# Shaping a Minibinder Against a Neisseriales O-Methyltransferase

The target was an O-methyltransferase from Neisseriales, possibly a single domain of the enzyme. Its binding site comprised a strand, nearby helices and flanking loops, and the binder was a 64-residue miniprotein with a helix and three strands.

Target sequence: MLTRELLARLQSLWQEGYQLDHATTLRHEKRLNITPDTGQLLYQLVRHQRGGDILEIGTSNGYSTLWMALALRDLPGRIVTLDVSPEKQVLAQQNLQAFAVQDRVQLECRDAEASGWPKPRTTART

Starting binder: MFSKEEIERLKKFLQEAFKIVKEKQKNKFDISFEDDKFIEIKIRIPDPDGKEYVEIYVYIVVRQ

Predicted complex (target, then binder):
Amino acid sequence: MLTRELLARLQSLWQEGYQLDHATTLRHEKRLNITPDTGQLLYQLVRHQRGGDILEIGTSNGYSTLWMALALRDLPGRIVTLDVSPEKQVLAQQNLQAFAVQDRVQLECRDAEASGWPKPRTTART
Amino acid sequence: MFSKEEIERLKKFLQEAFKIVKEKQKNKFDISFEDDKFIEIKIRIPDPDGKEYVEIYVYIVVRQ
């Protein structure tokens, strides 16, 4: 169950990423997180289907992963989340540990295409 | 444990819920079901620099 305290901590993490993304021009430093409303929707989806196994392609600092892992706390299922950046994997691990959901998540530092899944794409270059 | 009817209800629920979120947010979504095995959610997140989107994918195994 999402307490007011957990929601406030999730909001703070999102705001930190938002501010960072506007302060840097270096793509590898950006968090590029989903919005909080999208996170809430992912949470509700996982709760609605009563858990399940999840593959996420694009971990970043673990923000979307947190929403889904919190939904799984009292439900069956695990998350495997992929990112090519070892630096992002360190951030994600720290955040998952801070919210005490690291046992639900397997972080994989690898290229999604090499694992047979769709590759995250950049779109609309103009 | 999802029947055909339950999957169809879930599809409608998700389509309506994502439509509302999409209208209020800058994220863009595509949702699909892969032969009743997976829910695929593709989310496009704008880079603040305004030139690119990053896509993330969430695949959720439909509970047996």

Every structure and every effect on binding described here was computed rather than measured.

At the outset, the binder's third strand paired with target residues 53–57, while its first helix lay against target L41, L45 and H48. Each variant was built on the incumbent, the best design so far. Residues belong to the binder unless assigned to the target.

## 1. F2L+A17V+E52M+V58I

F2 rested on target Q49, A17 grazed target L41, E52 formed a salt bridge with target R27, and V58 touched target M68. The swaps were predicted to spare affinity. I58 additionally reached target L42 and E56, and V17 packed against target L41, but M52 lacked the salt bridge and L2 loosened. Gains and losses may have cancelled.

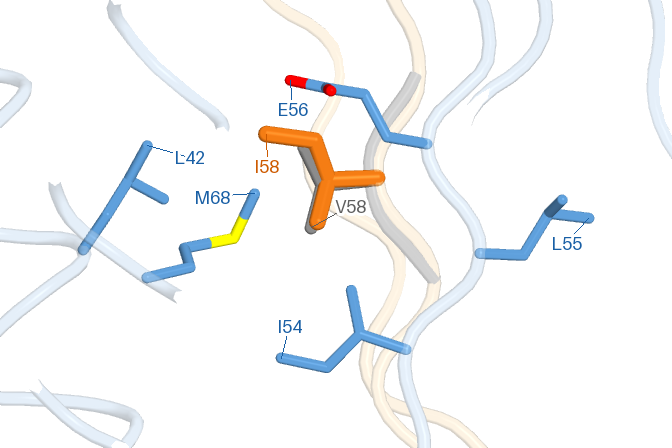
V58I is shown near target L42, E56 and M68, with the old side chain gray, the new one orange and target residues blue. In every panel, a dashed line is a polar contact in that particular model; the description keeps to bonds found in a majority of the models.

## 2. N27S+E52G+Y57A+V61R

N27 hydrogen-bonded to target T35, E52 paired with target R27, and Y57 and V61 lay along the target strand. One would expect this variant to bind about as tightly as the incumbent. S27 and G52 lost contact, but A57 and R61 kept their backbone hydrogen bonds, suggesting that strand pairing tolerated quite different side chains here.

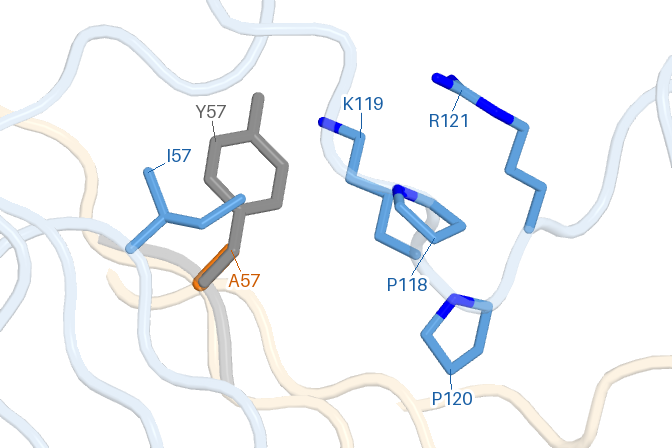
Y57A is shown beside target I57 and R121.

## 3. I39L+I45V+V54R+E55Q

I39 grazed target L45, I45 covered target residues 32–34, V54 touched target L32, and E55 bonded to target R121. In the model, the variant performed like the incumbent. V45 preserved its contacts, L39 packed on target L45, and R54 hydrogen-bonded to the backbone of target L32 and G58, perhaps compensating for Q55's loss of target R121.

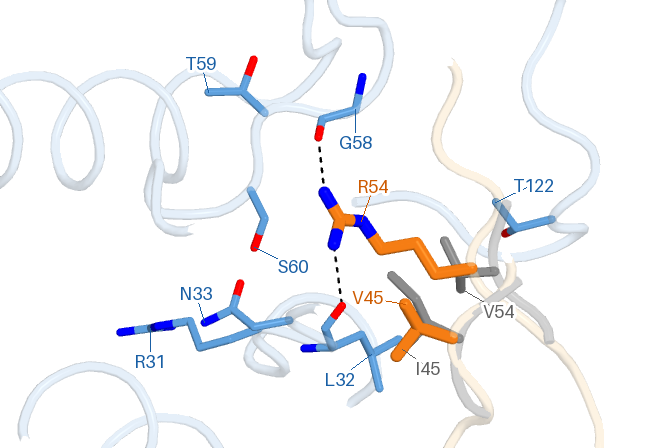
V54R and I45V are shown near target L32, N33 and G58.

## 4. L14M+K42W+I45L+K51E

L14 lay on target L45, K42 sat near the like-charged target R121, I45 covered target residues 32–34, and K51 brushed the target's tail. The swaps severely compromised predicted affinity. No reliable binding arrangement emerged, so the contacts could not identify the cause.

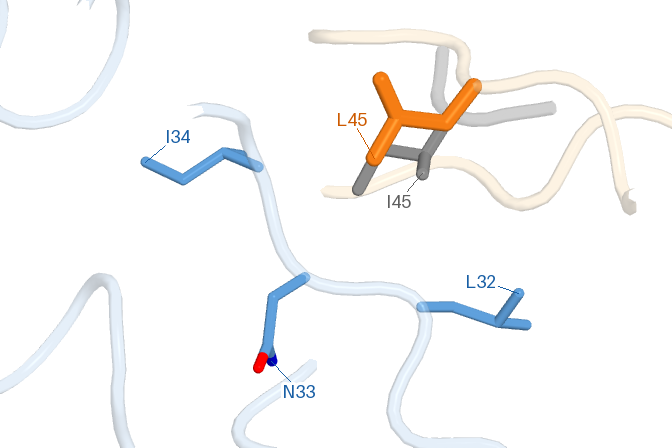
I45L is shown with target L32, N33 and I34.

## 5. F18Q+F38A+P48D+Y57E

F18 packed against target L41, P48 against target D21 and H22, and Y57 against target I57; F38 had no stable partner. Weaker binding would be expected of this variant. D48 and E57 gained salt bridges to target K30 and K119, respectively, but Q18 lost contact and D49 lost its own bridge. The new charge pairs may not have repaid the lost nonpolar packing.

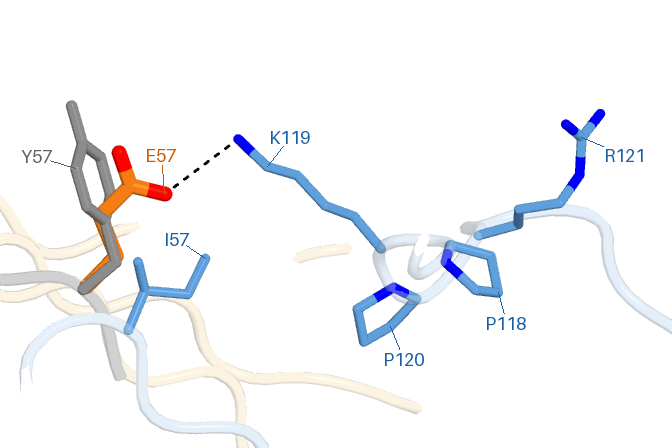
Y57E is shown near target I57, K119 and R121.

## 6. I39T+R44N+I60S+R63N

I39 grazed target L45, I60 packed on target L45 and I54, R63 sat near target R50, and R44 made no lasting contact. The variant underperformed the incumbent in the prediction. Its placement was uncertain, though putting small polar residues where two isoleucines had faced a hydrophobic patch was a plausible cause.

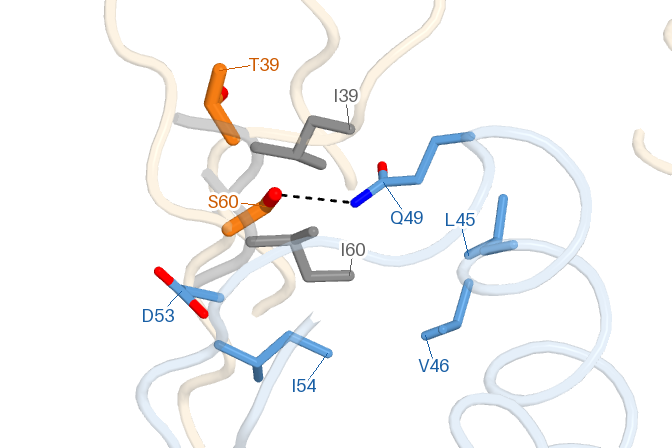
I60S and I39T are shown near target L45, Q49 and I54.

## 7. Q25N+Y57A+V61R+R63P

Q25 hydrogen-bonded to target T35 and D37, Y57 and V61 paired with the target strand, and R63 lay near the like-charged target R50. The swaps boosted predicted affinity, and this variant became the incumbent. P63 settled on target Q49 and R61 reached target W117, while N25 only grazed target T35. Y57A and V61R had brought no net gain in variant 2, so relief of repulsion at position 63 was a reasonable, though unisolated, explanation.

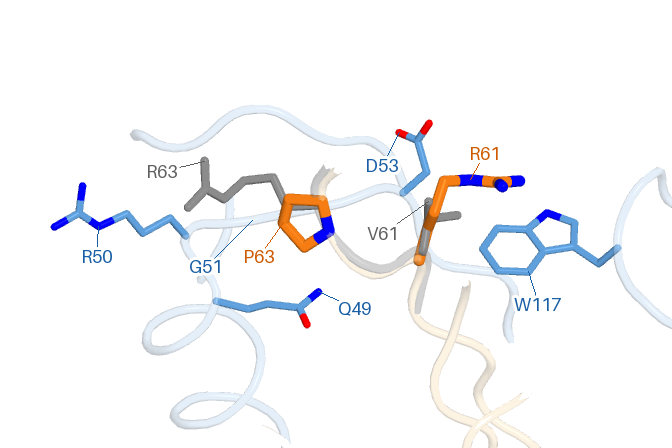
V61R and R63P are shown near target Q49, R50, D53 and W117.

## 8. I43E+Y53F+R61K+P63I

I43 touched target I34, Y53 brushed the target's tail, R61 bonded to target Q49 and D53, and P63 rested on target Q49. One would expect this variant to bind more weakly than the incumbent. E43 hydrogen-bonded to target T35 and T38, and F53 to target A124, but K61 and I63 scarcely touched the target. A loosened strand end and a charge beside target I34 could each have contributed.

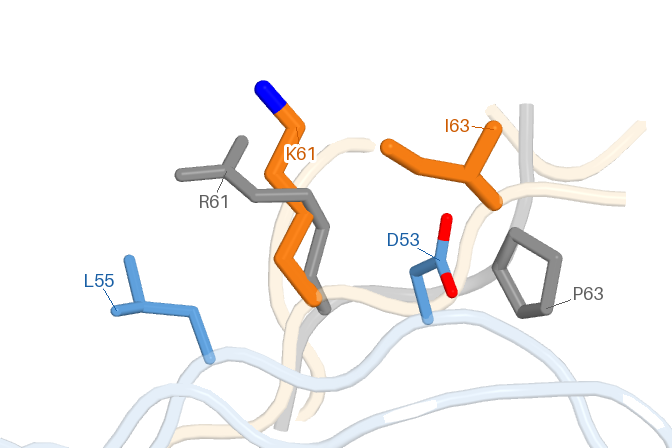
R61K and P63I are shown near target D53 and L55, with the old binder laid onto the new pose.

## 9. A17V+E55K+I60E+P63Y

A17 touched target L41, E55 skimmed target residues 121–123, I60 packed on target L45 and I54, and P63 met target Q49. The modelled variant fell short of the incumbent. The binder shifted, K55 reached target S64 and Y63 lost contact. E60 made a backbone bond but no longer packed on the hydrophobic pair, probably a poor setting for a carboxylate.

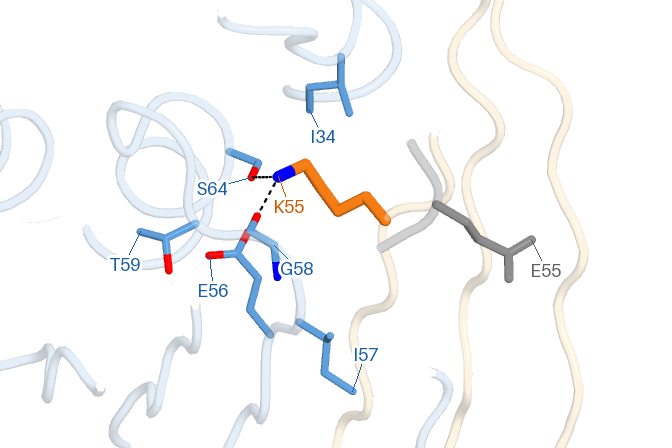
E55K is shown near target I34, G58 and S64, with the old binder laid onto the new pose.

## 10. I39T+K42R+I45Q+V58F

I39 lay on target L45, K42 grazed target R121, I45 covered target residues 32–34, and V58 touched target M68. Predicted affinity dropped sharply with these swaps. F58 contacted more target residues and R42 bonded to the backbone of target R121, but T39 and Q45 gave up their packing. Those losses, or crowding by the phenyl ring, may have dominated.

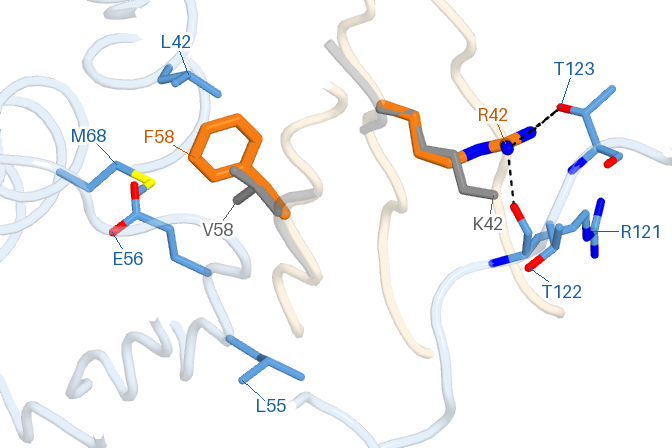
V58F and K42R are shown near target L42, M68 and R121.

## 11. F29Y+I41Y+I43L+P48E

F29 touched target T38, I41 grazed target L42 and L45, I43 met target I34, and P48 lay on target D21 and H22. Much weaker binding would be expected here. The model found no dependable placement, leaving the cause unresolved.

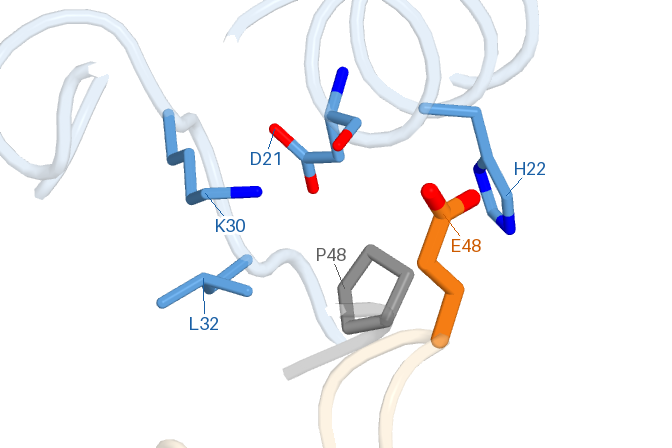
P48E is shown near target D21, H22 and K30, with the variant laid onto the earlier design's pose.

## 12. F2L+F13H+F38V+V54E

F2 contacted target Q49, F13 target H48, F38 target W117 and P118, and V54 target L32. The variant was computed to perform like the incumbent. All three aromatic contacts faded, while E54 stayed on target L32 and added a salt bridge to target R27. Either those rings contributed little or the bridge offset their loss.

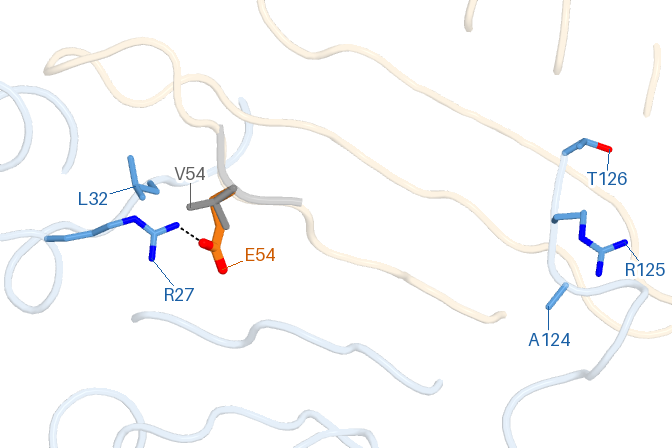
V54E is shown beside target R27 and L32.

## 13. A17Q+V21L+V54G+V58I

A17 and V21 both touched target L41, V54 met target L32, and V58 met target M68. The swaps greatly boosted predicted affinity, making this variant the incumbent. Q17 stayed on target L41, L21 reached target D37 and T38, I58 added target L42, and G54 made little contact. Longer side chains may have filled the interface better as glycine made room. V58I had accompanied no gain in variant 1, so it could not be credited alone.

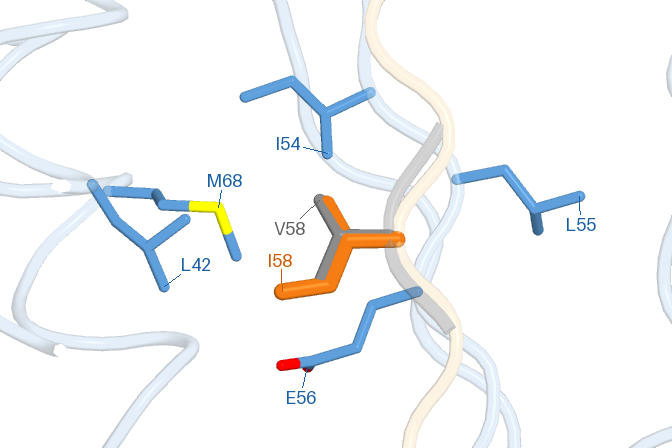
V58I is shown among target L42, I54 and M68.

## 14. F2E+F13Y+I56K+P63A

F2 and P63 rested on target Q49, F13 spanned target L41, Q44, L45 and H48, and I56 packed on target E56. One would expect this variant to bind far more weakly than the incumbent. K56 formed a salt bridge with target E56 and hydrogen bonds to target G58 and S64, but the other three positions largely disengaged. Burying lysine's charge may have cost more than its bonds returned.

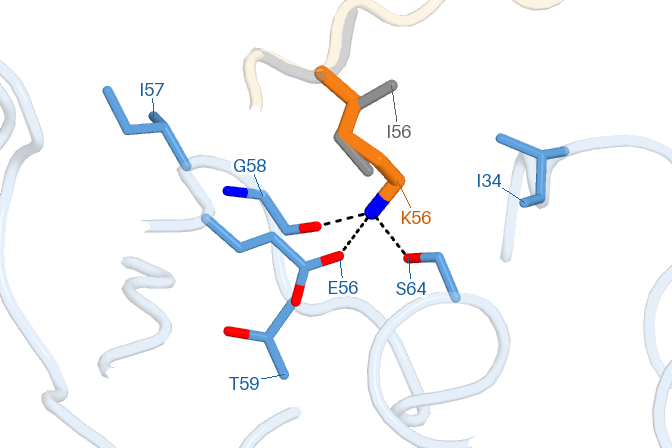
I56K is shown near target E56, G58 and S64.

## 15. F2R+Q17R+F18L+L21Y

F2 touched target Q49, Q17 and F18 touched target L41, and L21 lay on target D37 and T38. The variant trailed the incumbent by a wide predicted margin. R2 and R17 hydrogen-bonded to target Q49 and Q44, respectively, L18 stayed on target L41, and Y21 traded target T38 for L41. These contacts did not readily explain the decline.

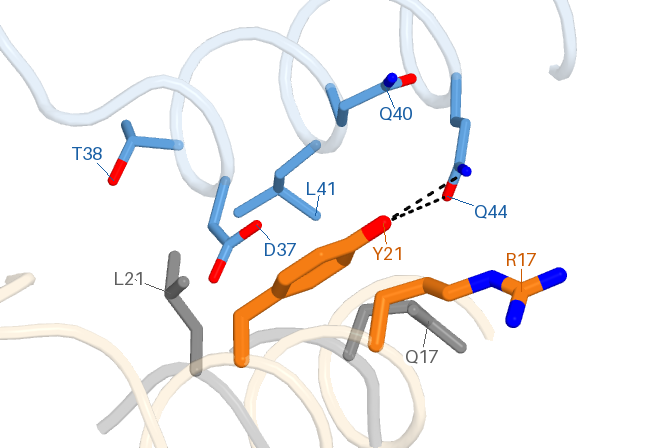
L21Y and Q17R are shown near target D37, L41 and Q44.

## 16. F2W+F29L+E55D+I56A

F2 met target Q49, F29 grazed target T38, E55 skimmed target I57 and G58, and I56 packed on target E56. The swaps badly compromised predicted affinity. W2 kept its contact and L29 and D55 remained marginal, but A56 lost its packing. A cavity at position 56 was plausible, and variant 14 had also removed this isoleucine.

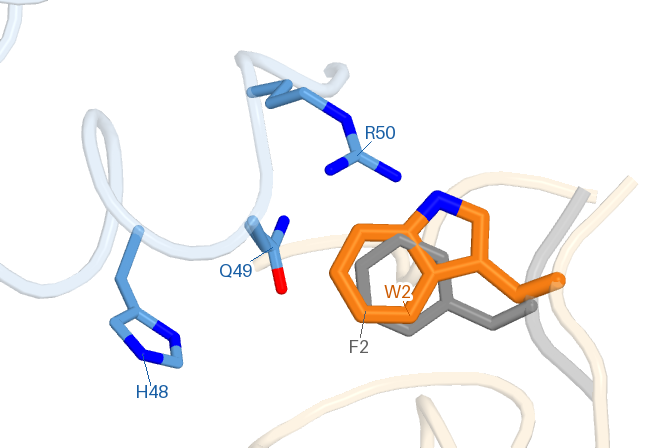
F2W is shown beside target H48, Q49 and R50.

## 17. F18L+F38D+A57I+R61I

F18 touched target L41, F38 grazed target P118, and A57 and R61 paired with the target strand. This variant would be expected to bind less tightly. The two isoleucines added packing, but I61 lost the backbone bond to target Q49, and D38 made no contact. That lost bond or the smaller side chain at position 18 may have mattered.

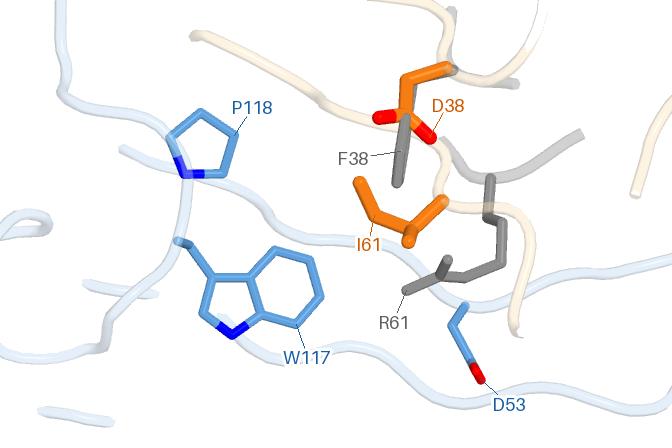
R61I and F38D are shown near target D53, W117 and P118.

## 18. L21I+D35N+E52D+I60L

L21 lay on target D37 and T38, D35 and E52 paired with target R121 and R27, respectively, and I60 packed on target L45 and I54. The variant underperformed the incumbent in the model. D52 kept its salt bridge, N35 lost contact, and I21 traded target T38 for L41. L60 touched more residues, yet I39 and P63 lost their packing, suggesting that side-chain shape mattered even among isomers.

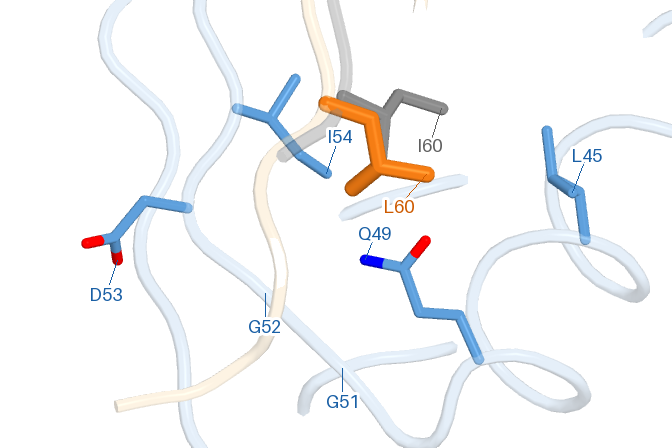
I60L is shown among target L45, Q49 and I54.

## What the target wants from a binder

Variant 13 was the best design, carrying A17Q+V21L+Q25N+V54G+Y57A+V58I+V61R+R63P. Its interface was confidently modelled, and it was predicted to bind far better than the start.

Final binder: MFSKEEIERLKKFLQEQFKILKEKNKNKFDISFEDDKFIEIKIRIPDPDGKEYGEIAIYIRVPQ

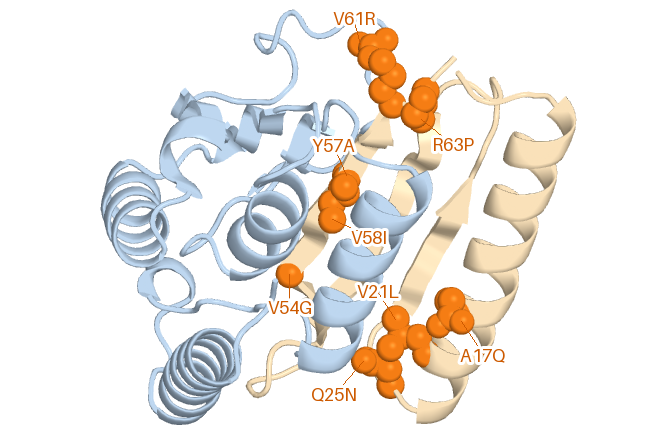
The final complex is shown with the target pale blue, the binder pale orange and side chains that differ from the start as orange spheres.

Because swaps came in groups, preferences at individual positions remained inferences. The predictions favored backbone pairing through positions 57, 59 and 61, supported by isoleucines: I58 against target L42 and M68, I60 against target L45 and I54, and I56 against target E56. They also favored branched nonpolar residues at 39, 43 and 45, facing target L45, I34 and L32, respectively.

On the helix, the favored design placed F13, L14, Q17 and F18 over target L41 and L45, with L21 on target D37 and T38. Around the rim, acidic residues met target R27, K30 and R121, and an uncharged P63 replaced the arginine near target R50. Position 54 accepted very different side chains.

The predictions disfavored variants that put polar or charged groups at the isoleucine positions, shrank I56 or replaced F18, even when new hydrogen bonds or salt bridges appeared.